Reading a nanobody's grip on a bacterial MarR family regulator

Which surface of the target does the binder cover? It covers a patch built almost entirely from helices, with greasy side chains in the middle and charged ones around them. The target is a DNA-binding MarR family transcriptional regulator from Luteimicrobium subarcticum, and the binder is a nanobody, a single small antibody domain. Every structure and every outcome described here is computed; none has been tested at the bench.

The target sequence is: MQDAVERTDVSSAPPVASAVAAARLARTVHRVDTLLDDRFRMVTHGGLTRRHWQLLTVLVDGVSDAETTTGVLRGYEPELADLVRRGWVVEDAGLRVTVEGSARYQEAIDEVVASREAAVDGIGADELAVAVDVLRRIAANLEK

The starting nanobody is: EVQLVESGGGLVQAGGSLRLSCVASGIIFVLHAFAWYRQPPGNERDWVATIDNFSSVYADSVKGRFTVSRDNAKNTLYLQMNSLEPEDTATYYCWDDDSEIWGQGTLVTVSS

How does the starting design sit on that patch? Residues are counted straight along each chain, not by an antibody numbering scheme. In the binder's first loop, Ile28, Val30 and Leu31 lie against target residues Gln54, Thr57, Val58, Asp61, Thr68 and Val72. In its second loop, Phe54 rests on target Ile109, Val112 and Arg116, while Asp52 forms a salt bridge with Arg116. In its third loop, Trp95 covers target Arg136 and Asp97 forms a salt bridge with it. Framework residues add more: Trp47 lies against target Ala125 and Ala129, Ala73 touches Val63, Asn72 hydrogen-bonds to Asp61, and the backbone of Asp60 hydrogen-bonds to Asp126. This design is the first running best, and each variant below is compared with the running best of its moment.

Would it be possible to say how predicted binding shifts, if at all, with the Leu31 to Ser variant of this binder? It shifts downward, by a wide margin, and the running best stays as it is. Leu31 is in the first loop, where its greasy side chain lies against target Gln54, Thr57 and Val58. With Ser31 the model no longer settles on a placement it trusts. A likely reason is that serine is too small and too polar to replace the contact leucine makes there.

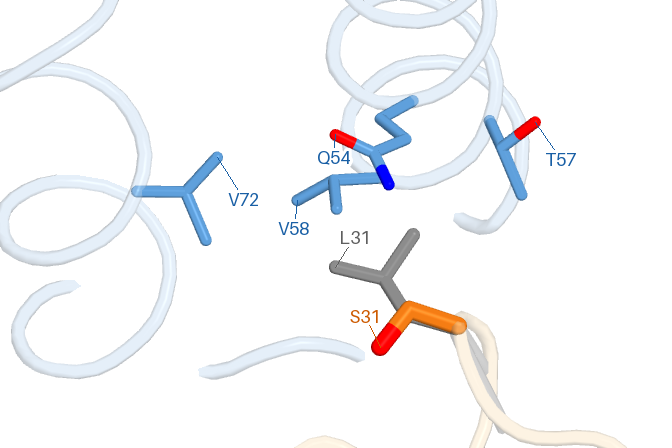
Leu31 to Ser laid onto the earlier design's pose, with the old side chain in gray, the new one in orange and target residues Gln54, Thr57, Val58 and Val72 in blue. Here and below, any dashes link polar atoms that lie close in one sampled model; only those that persist from model to model count as bonds in the text.

What consequence does Ser99 to His have for the binding of the binder to the target? Binding is predicted to become much weaker, so the swap is dropped. Ser99 is in the third loop and has no lasting contact with the target, yet with His99 the model finds no placement it can stand behind. The contacts don't explain this loss. Histidine is much bulkier than serine, so it may disturb the loop itself, but that is only a guess.

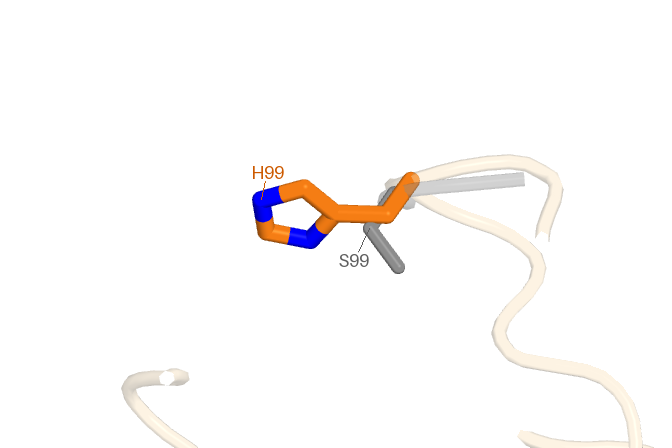
Ser99 to His laid onto the earlier design's pose, with no target residue close enough to be drawn.

True or false: Val30 to Tyr together with Phe54 to Tyr would boost the binder's predicted affinity for the target. False; predicted affinity goes down, and by a lot. The running best keeps Val30, which touches target Thr57, Val58 and Asp61, and Phe54, which rests on Ile109, Val112 and Arg116. Neither new tyrosine is placed with any confidence. Tyrosine is larger than valine and more polar than phenylalanine, so either swap could be at fault, and this variant can't say which.

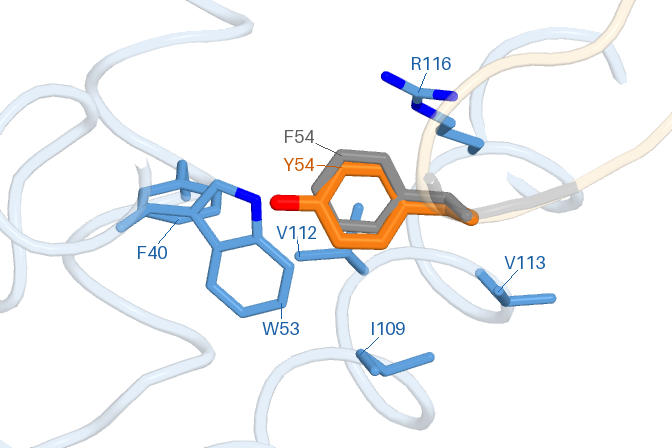
Phe54 to Tyr laid onto the earlier design's pose, with target residues Phe40, Trp53, Ile109, Val112, Val113 and Arg116.

How, if at all, does predicted binding shift with the Phe54 to Trp variant? It doesn't shift to any clear degree, and the running best keeps Phe54. This second-loop position faces the greasy stretch of the target. Phe54 lies against target Ile109, Val112 and Arg116; Trp54 keeps Ile109 and Arg116 and trades Val112 for Val113. One large aromatic side chain stands in for another, which probably explains why so little changes.

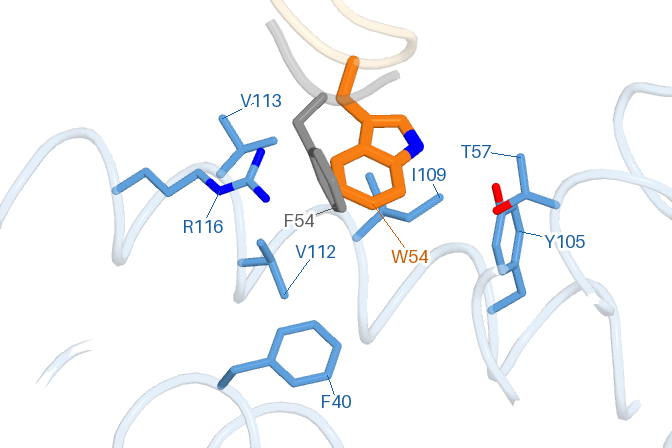
Phe54 to Trp, with target residues Phe40, Thr57, Tyr105, Ile109, Val112, Val113 and Arg116.

What does Asn53 to Thr do to the binding of the binder to the target? It is predicted to become much weaker, and the swap is not kept. Asn53 is next door in the second loop and only grazes target Thr57. With Thr53 the modelled interface loses its definition. So slight a contact doesn't account for so large a loss, and the cause stays open.

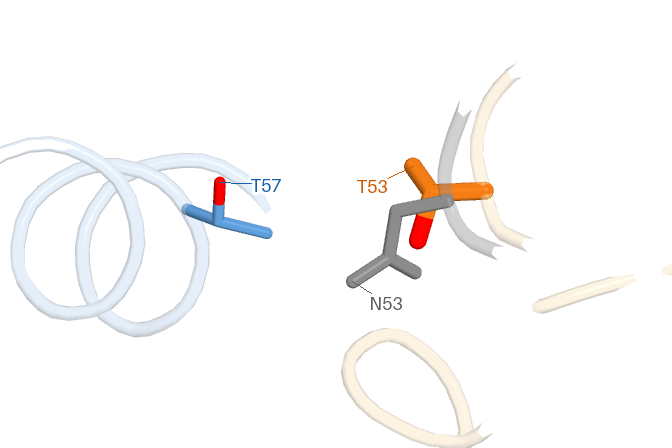
Asn53 to Thr, with target residue Thr57.

True or false: Leu31 to His would raise the binder's predicted affinity for the target. False; it drops sharply, and Leu31 stays in the running best. This is the first-loop leucine that lies against target Gln54, Thr57 and Val58. His31 is not held there in any pose the model trusts. Histidine is much larger than serine, yet both fail at this position. What they share is polarity, which suggests that the spot wants a greasy side chain and not just a filled space.

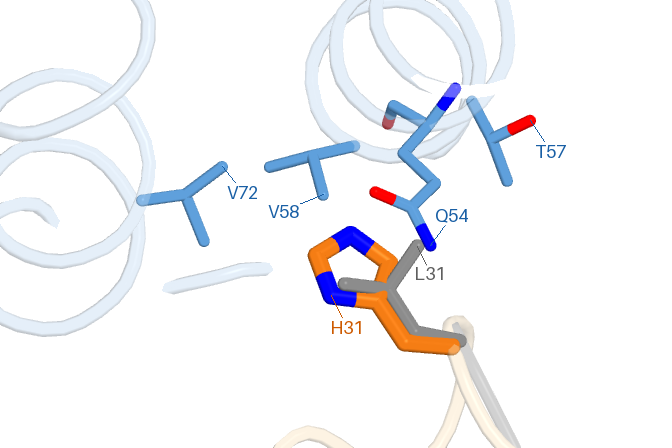
Leu31 to His laid onto the earlier design's pose, with target residues Gln54, Thr57, Val58 and Val72.

And how does predicted binding move with Phe54 to Ser and Ala59 to Asn made together? It moves downward, by a large amount, so neither swap is carried forward. Phe54 supplies the contact with target Ile109, Val112 and Arg116, while Ala59, also in the second loop, just brushes Asp126. Neither replacement has a dependable position in the model. Serine gives up most of the greasy surface of phenylalanine, which may well matter more, but the two swaps were not tried apart.

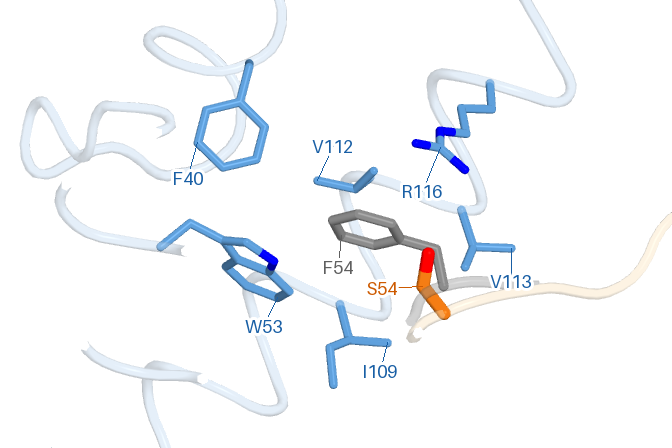
Phe54 to Ser laid onto the earlier design's pose, with target residues Phe40, Trp53, Ile109, Val112, Val113 and Arg116.

What consequence does Val57 to Asn have for binding? Predicted binding becomes weaker, a plain loss though not among the largest, and the running best keeps Val57. This second-loop valine makes no lasting contact with the target, and Asn57 gains none that can be trusted. The contacts therefore give no direct reason. The swap does replace a greasy side chain with a polar one, which might matter within the nanobody itself.

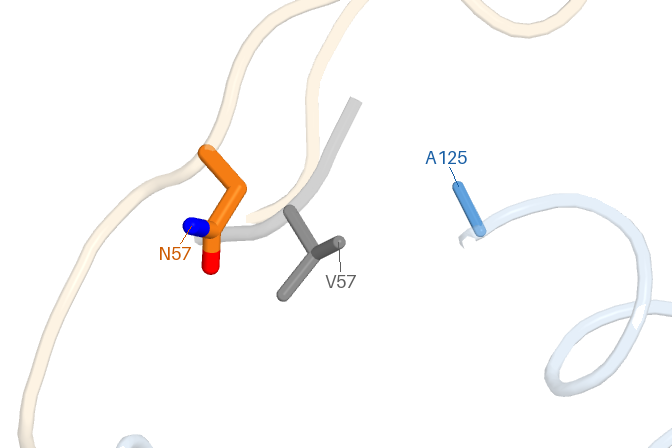
Val57 to Asn, with target residue Ala125.

True or false: Asp52 to Glu paired with Asp97 to Gly would boost predicted affinity. False; predicted affinity goes down, again plainly but not drastically. The running best keeps both aspartates. Asp52 forms a salt bridge with target Arg116, and Asp97 forms one with target Arg136. Glu52 keeps its charge but is longer, while Gly97 has no side chain to carry a charge at all. Neither contact can be relied on in the variant. Losing the charge at 97 is a reasonable suspect, though the pair leaves the blame shared.

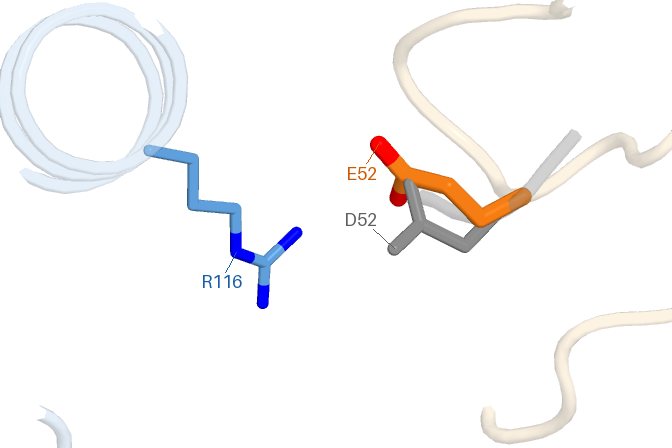
Asp52 to Glu, with target residue Arg116.

Can one say how predicted binding shifts with the Ile28 to Leu and Val30 to Ile variant? It shifts far downward, and both original residues stay. Ile28 lies against target Thr68 and Val72, and Val30 against Thr57, Val58 and Asp61. The new side chains are just as greasy as the old ones, yet the model can't place them firmly. Polarity can't be the cause, so shape or size may be, with the fault at either position or both.

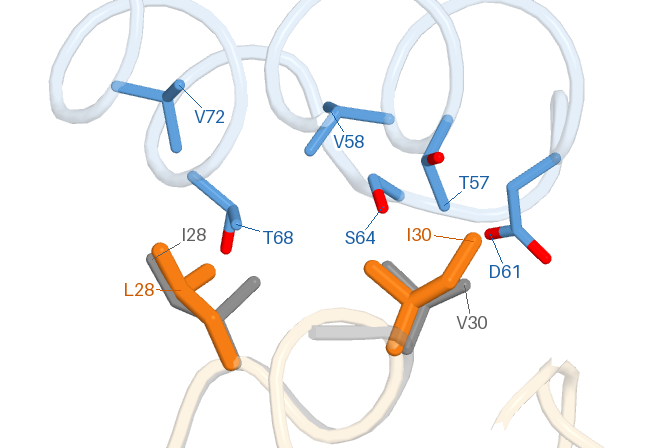
Val30 to Ile and Ile28 to Leu laid onto the earlier design's pose, with target residues Thr57, Val58, Asp61, Ser64, Thr68 and Val72.

What effect do Asn53 to Gln and Asp98 to Asn, made together, have on binding? None that is clear; predicted binding is about unchanged, and the running best stays. Asn53 only grazes target Thr57, whereas Gln53 lies against it and hydrogen-bonds to it. Asp98, in the third loop, has no lasting contact with the target, and neither does Asn98. The longer glutamine reaches Thr57 better, but the new contact brings no visible gain in the prediction.

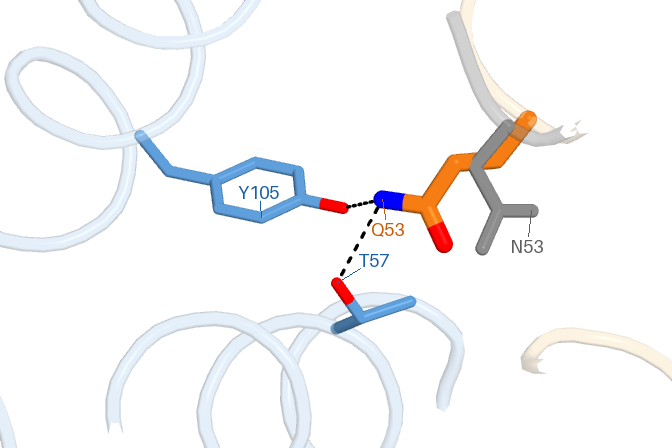
Asn53 to Gln, with target residues Thr57 and Tyr105.

True or false: Phe54 to Leu would boost the binder's predicted affinity for the target. True; predicted affinity goes up, and the variant becomes the running best. Phe54 rests on target Ile109, Val112 and Arg116; Leu54 rests on Ile109, Val112 and Val113. The smaller, purely greasy side chain seems to suit this patch of isoleucine and valine. Nearby, Asn53 gains hydrogen bonds to target Asp61 and Tyr105 and Val30 reaches Gly62, while Asn72 loses its hydrogen bond to Asp61.

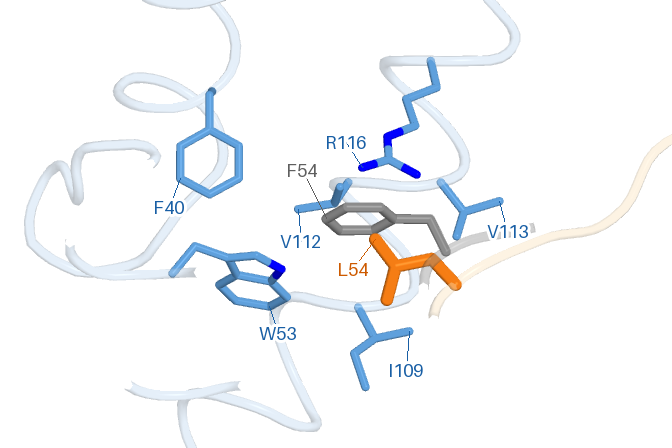
Phe54 to Leu, with target residues Phe40, Trp53, Ile109, Val112, Val113 and Arg116.

With Leu54 now in place, how does predicted binding shift when Asp52 to Glu and Ser55 to Ile are added? It shifts downward by a wide margin, and neither swap is kept. Asp52 holds its salt bridge with target Arg116, while Ser55, still in the second loop, has no lasting contact. Neither Glu52 nor Ile55 finds a trustworthy position. Glu52 has now been part of two losing pairs, but never by itself, so its own effect is unproven.

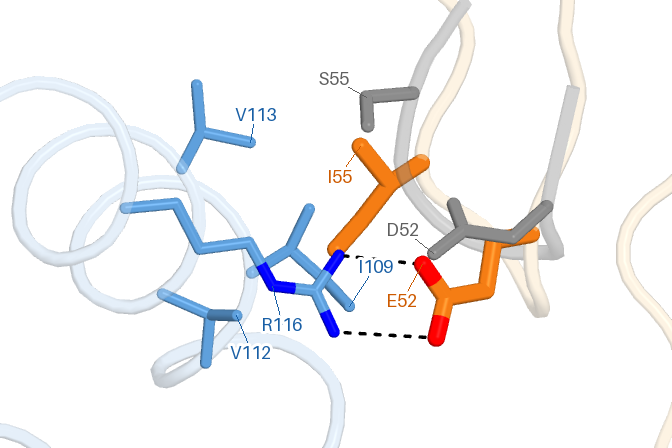
Ser55 to Ile and Asp52 to Glu, with target residues Ile109, Val112, Val113 and Arg116.

What consequence do Leu54 to Asp and Ser55 to Gln have as a pair? Binding is predicted to become much weaker, and the running best keeps Leu54 and Ser55. Leu54 sits against target Ile109, Val112 and Val113, while Ser55 is idle. In the variant, neither new side chain is placed with confidence. A negative charge set against such a greasy patch is a likely cause, but the pair alone can't prove it.

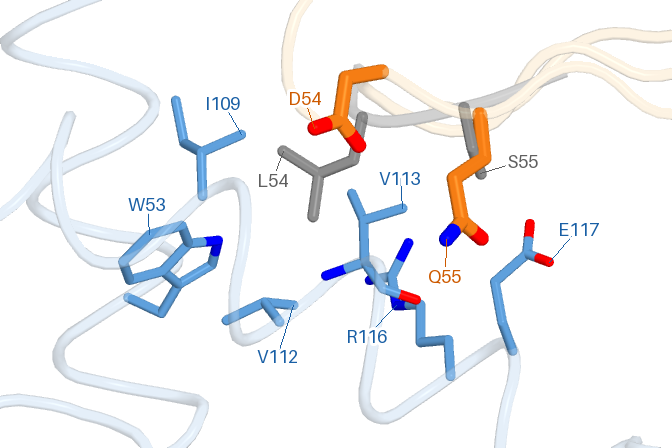
Leu54 to Asp and Ser55 to Gln laid onto the earlier design's pose, with target residues Trp53, Ile109, Val112, Val113, Arg116 and Glu117.

True or false: Ser55 to Gln, made without any other swap, would raise predicted affinity. True; it goes up, and Gln55 joins Leu54 in the running best. Ser55 has no lasting contact, but Gln55 lies against target Val113 and hydrogen-bonds to Arg116. Glutamine is longer and still polar, which fits a spot where greasy and charged residues meet. The result also points to Asp54 as the source of the previous loss, since Gln55 does well beside Leu54.

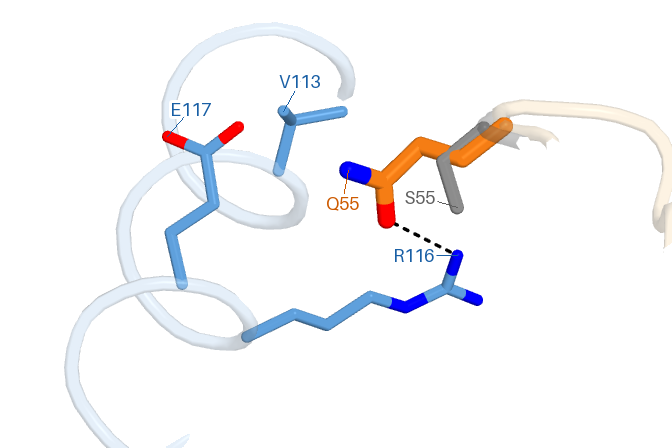
Ser55 to Gln, with target residues Val113, Arg116 and Glu117.

How does predicted binding shift, if at all, with Tyr58 to Glu and Trp95 to Asn together? It shifts upward, and both swaps enter the running best. Position 58, at the end of the second loop, grazes target Ala125 before and after. In the third loop, Trp95 covers target Arg136, whereas Asn95 hydrogen-bonds to it. Asn72 regains its hydrogen bond to Asp61, though Asn53 loses its own to the same residue. The change at 95 is the more visible one, but the gain belongs to the pair.

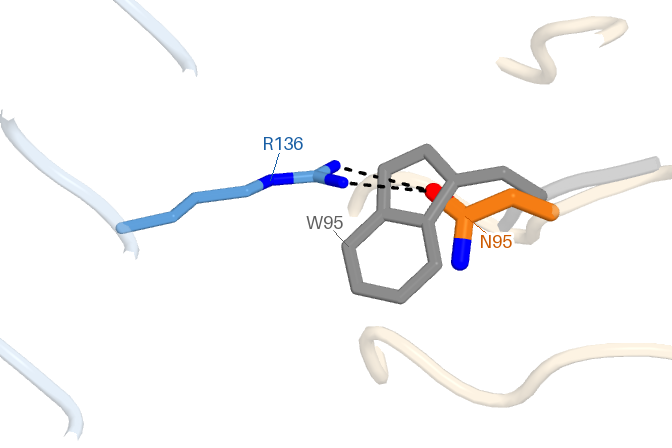
Trp95 to Asn, with target residue Arg136.

Which design comes out on top? It is this last one, carrying Leu54, Gln55, Glu58 and Asn95, and it is predicted to be far better than the start, with a confidently modelled interface.

The final nanobody is: EVQLVESGGGLVQAGGSLRLSCVASGIIFVLHAFAWYRQPPGNERDWVATIDNLQSVEADSVKGRFTVSRDNAKNTLYLQMNSLEPEDTATYYCNDDDSEIWGQGTLVTVSS

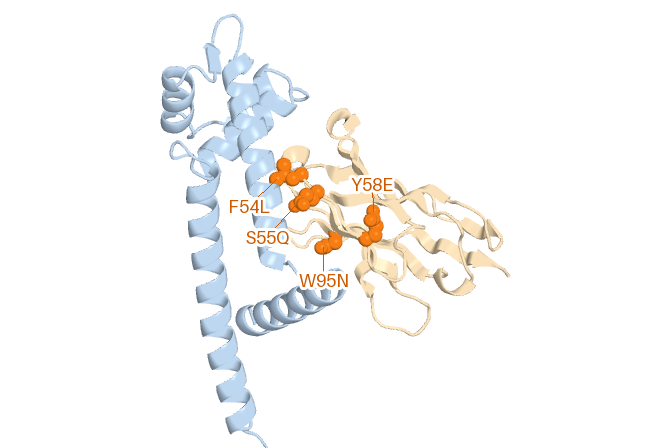
The whole final complex, with the target in pale blue, the binder in pale orange and the side chains that differ from the start as orange spheres.

What, then, does this target want from a binder? The predictions favor a greasy first loop. Leu31 should stay, since both polar replacements fail badly, and Ile28 and Val30 are best left alone, though their swaps were only tried in company. At position 54, facing target Ile109, Val112 and Val113, leucine does best and phenylalanine and tryptophan are acceptable. Charge is best avoided there; serine and tyrosine also look poor, but each came with a second swap.

Around that greasy center, the predictions favor side chains that can answer the target's arginines. Gln55 suits Arg116, and Asn95 suits Arg136, although its gain is shared with Glu58. Asp52 and Asp97 pair with the same two arginines and are worth keeping, with the caution that neither was tested singly. Asn53 tolerates glutamine, at least alongside Asn98, but not threonine. Finally, a residue without target contacts is not free to change: Ser99 to His and Val57 to Asn both cost predicted binding, for reasons the contacts don't show.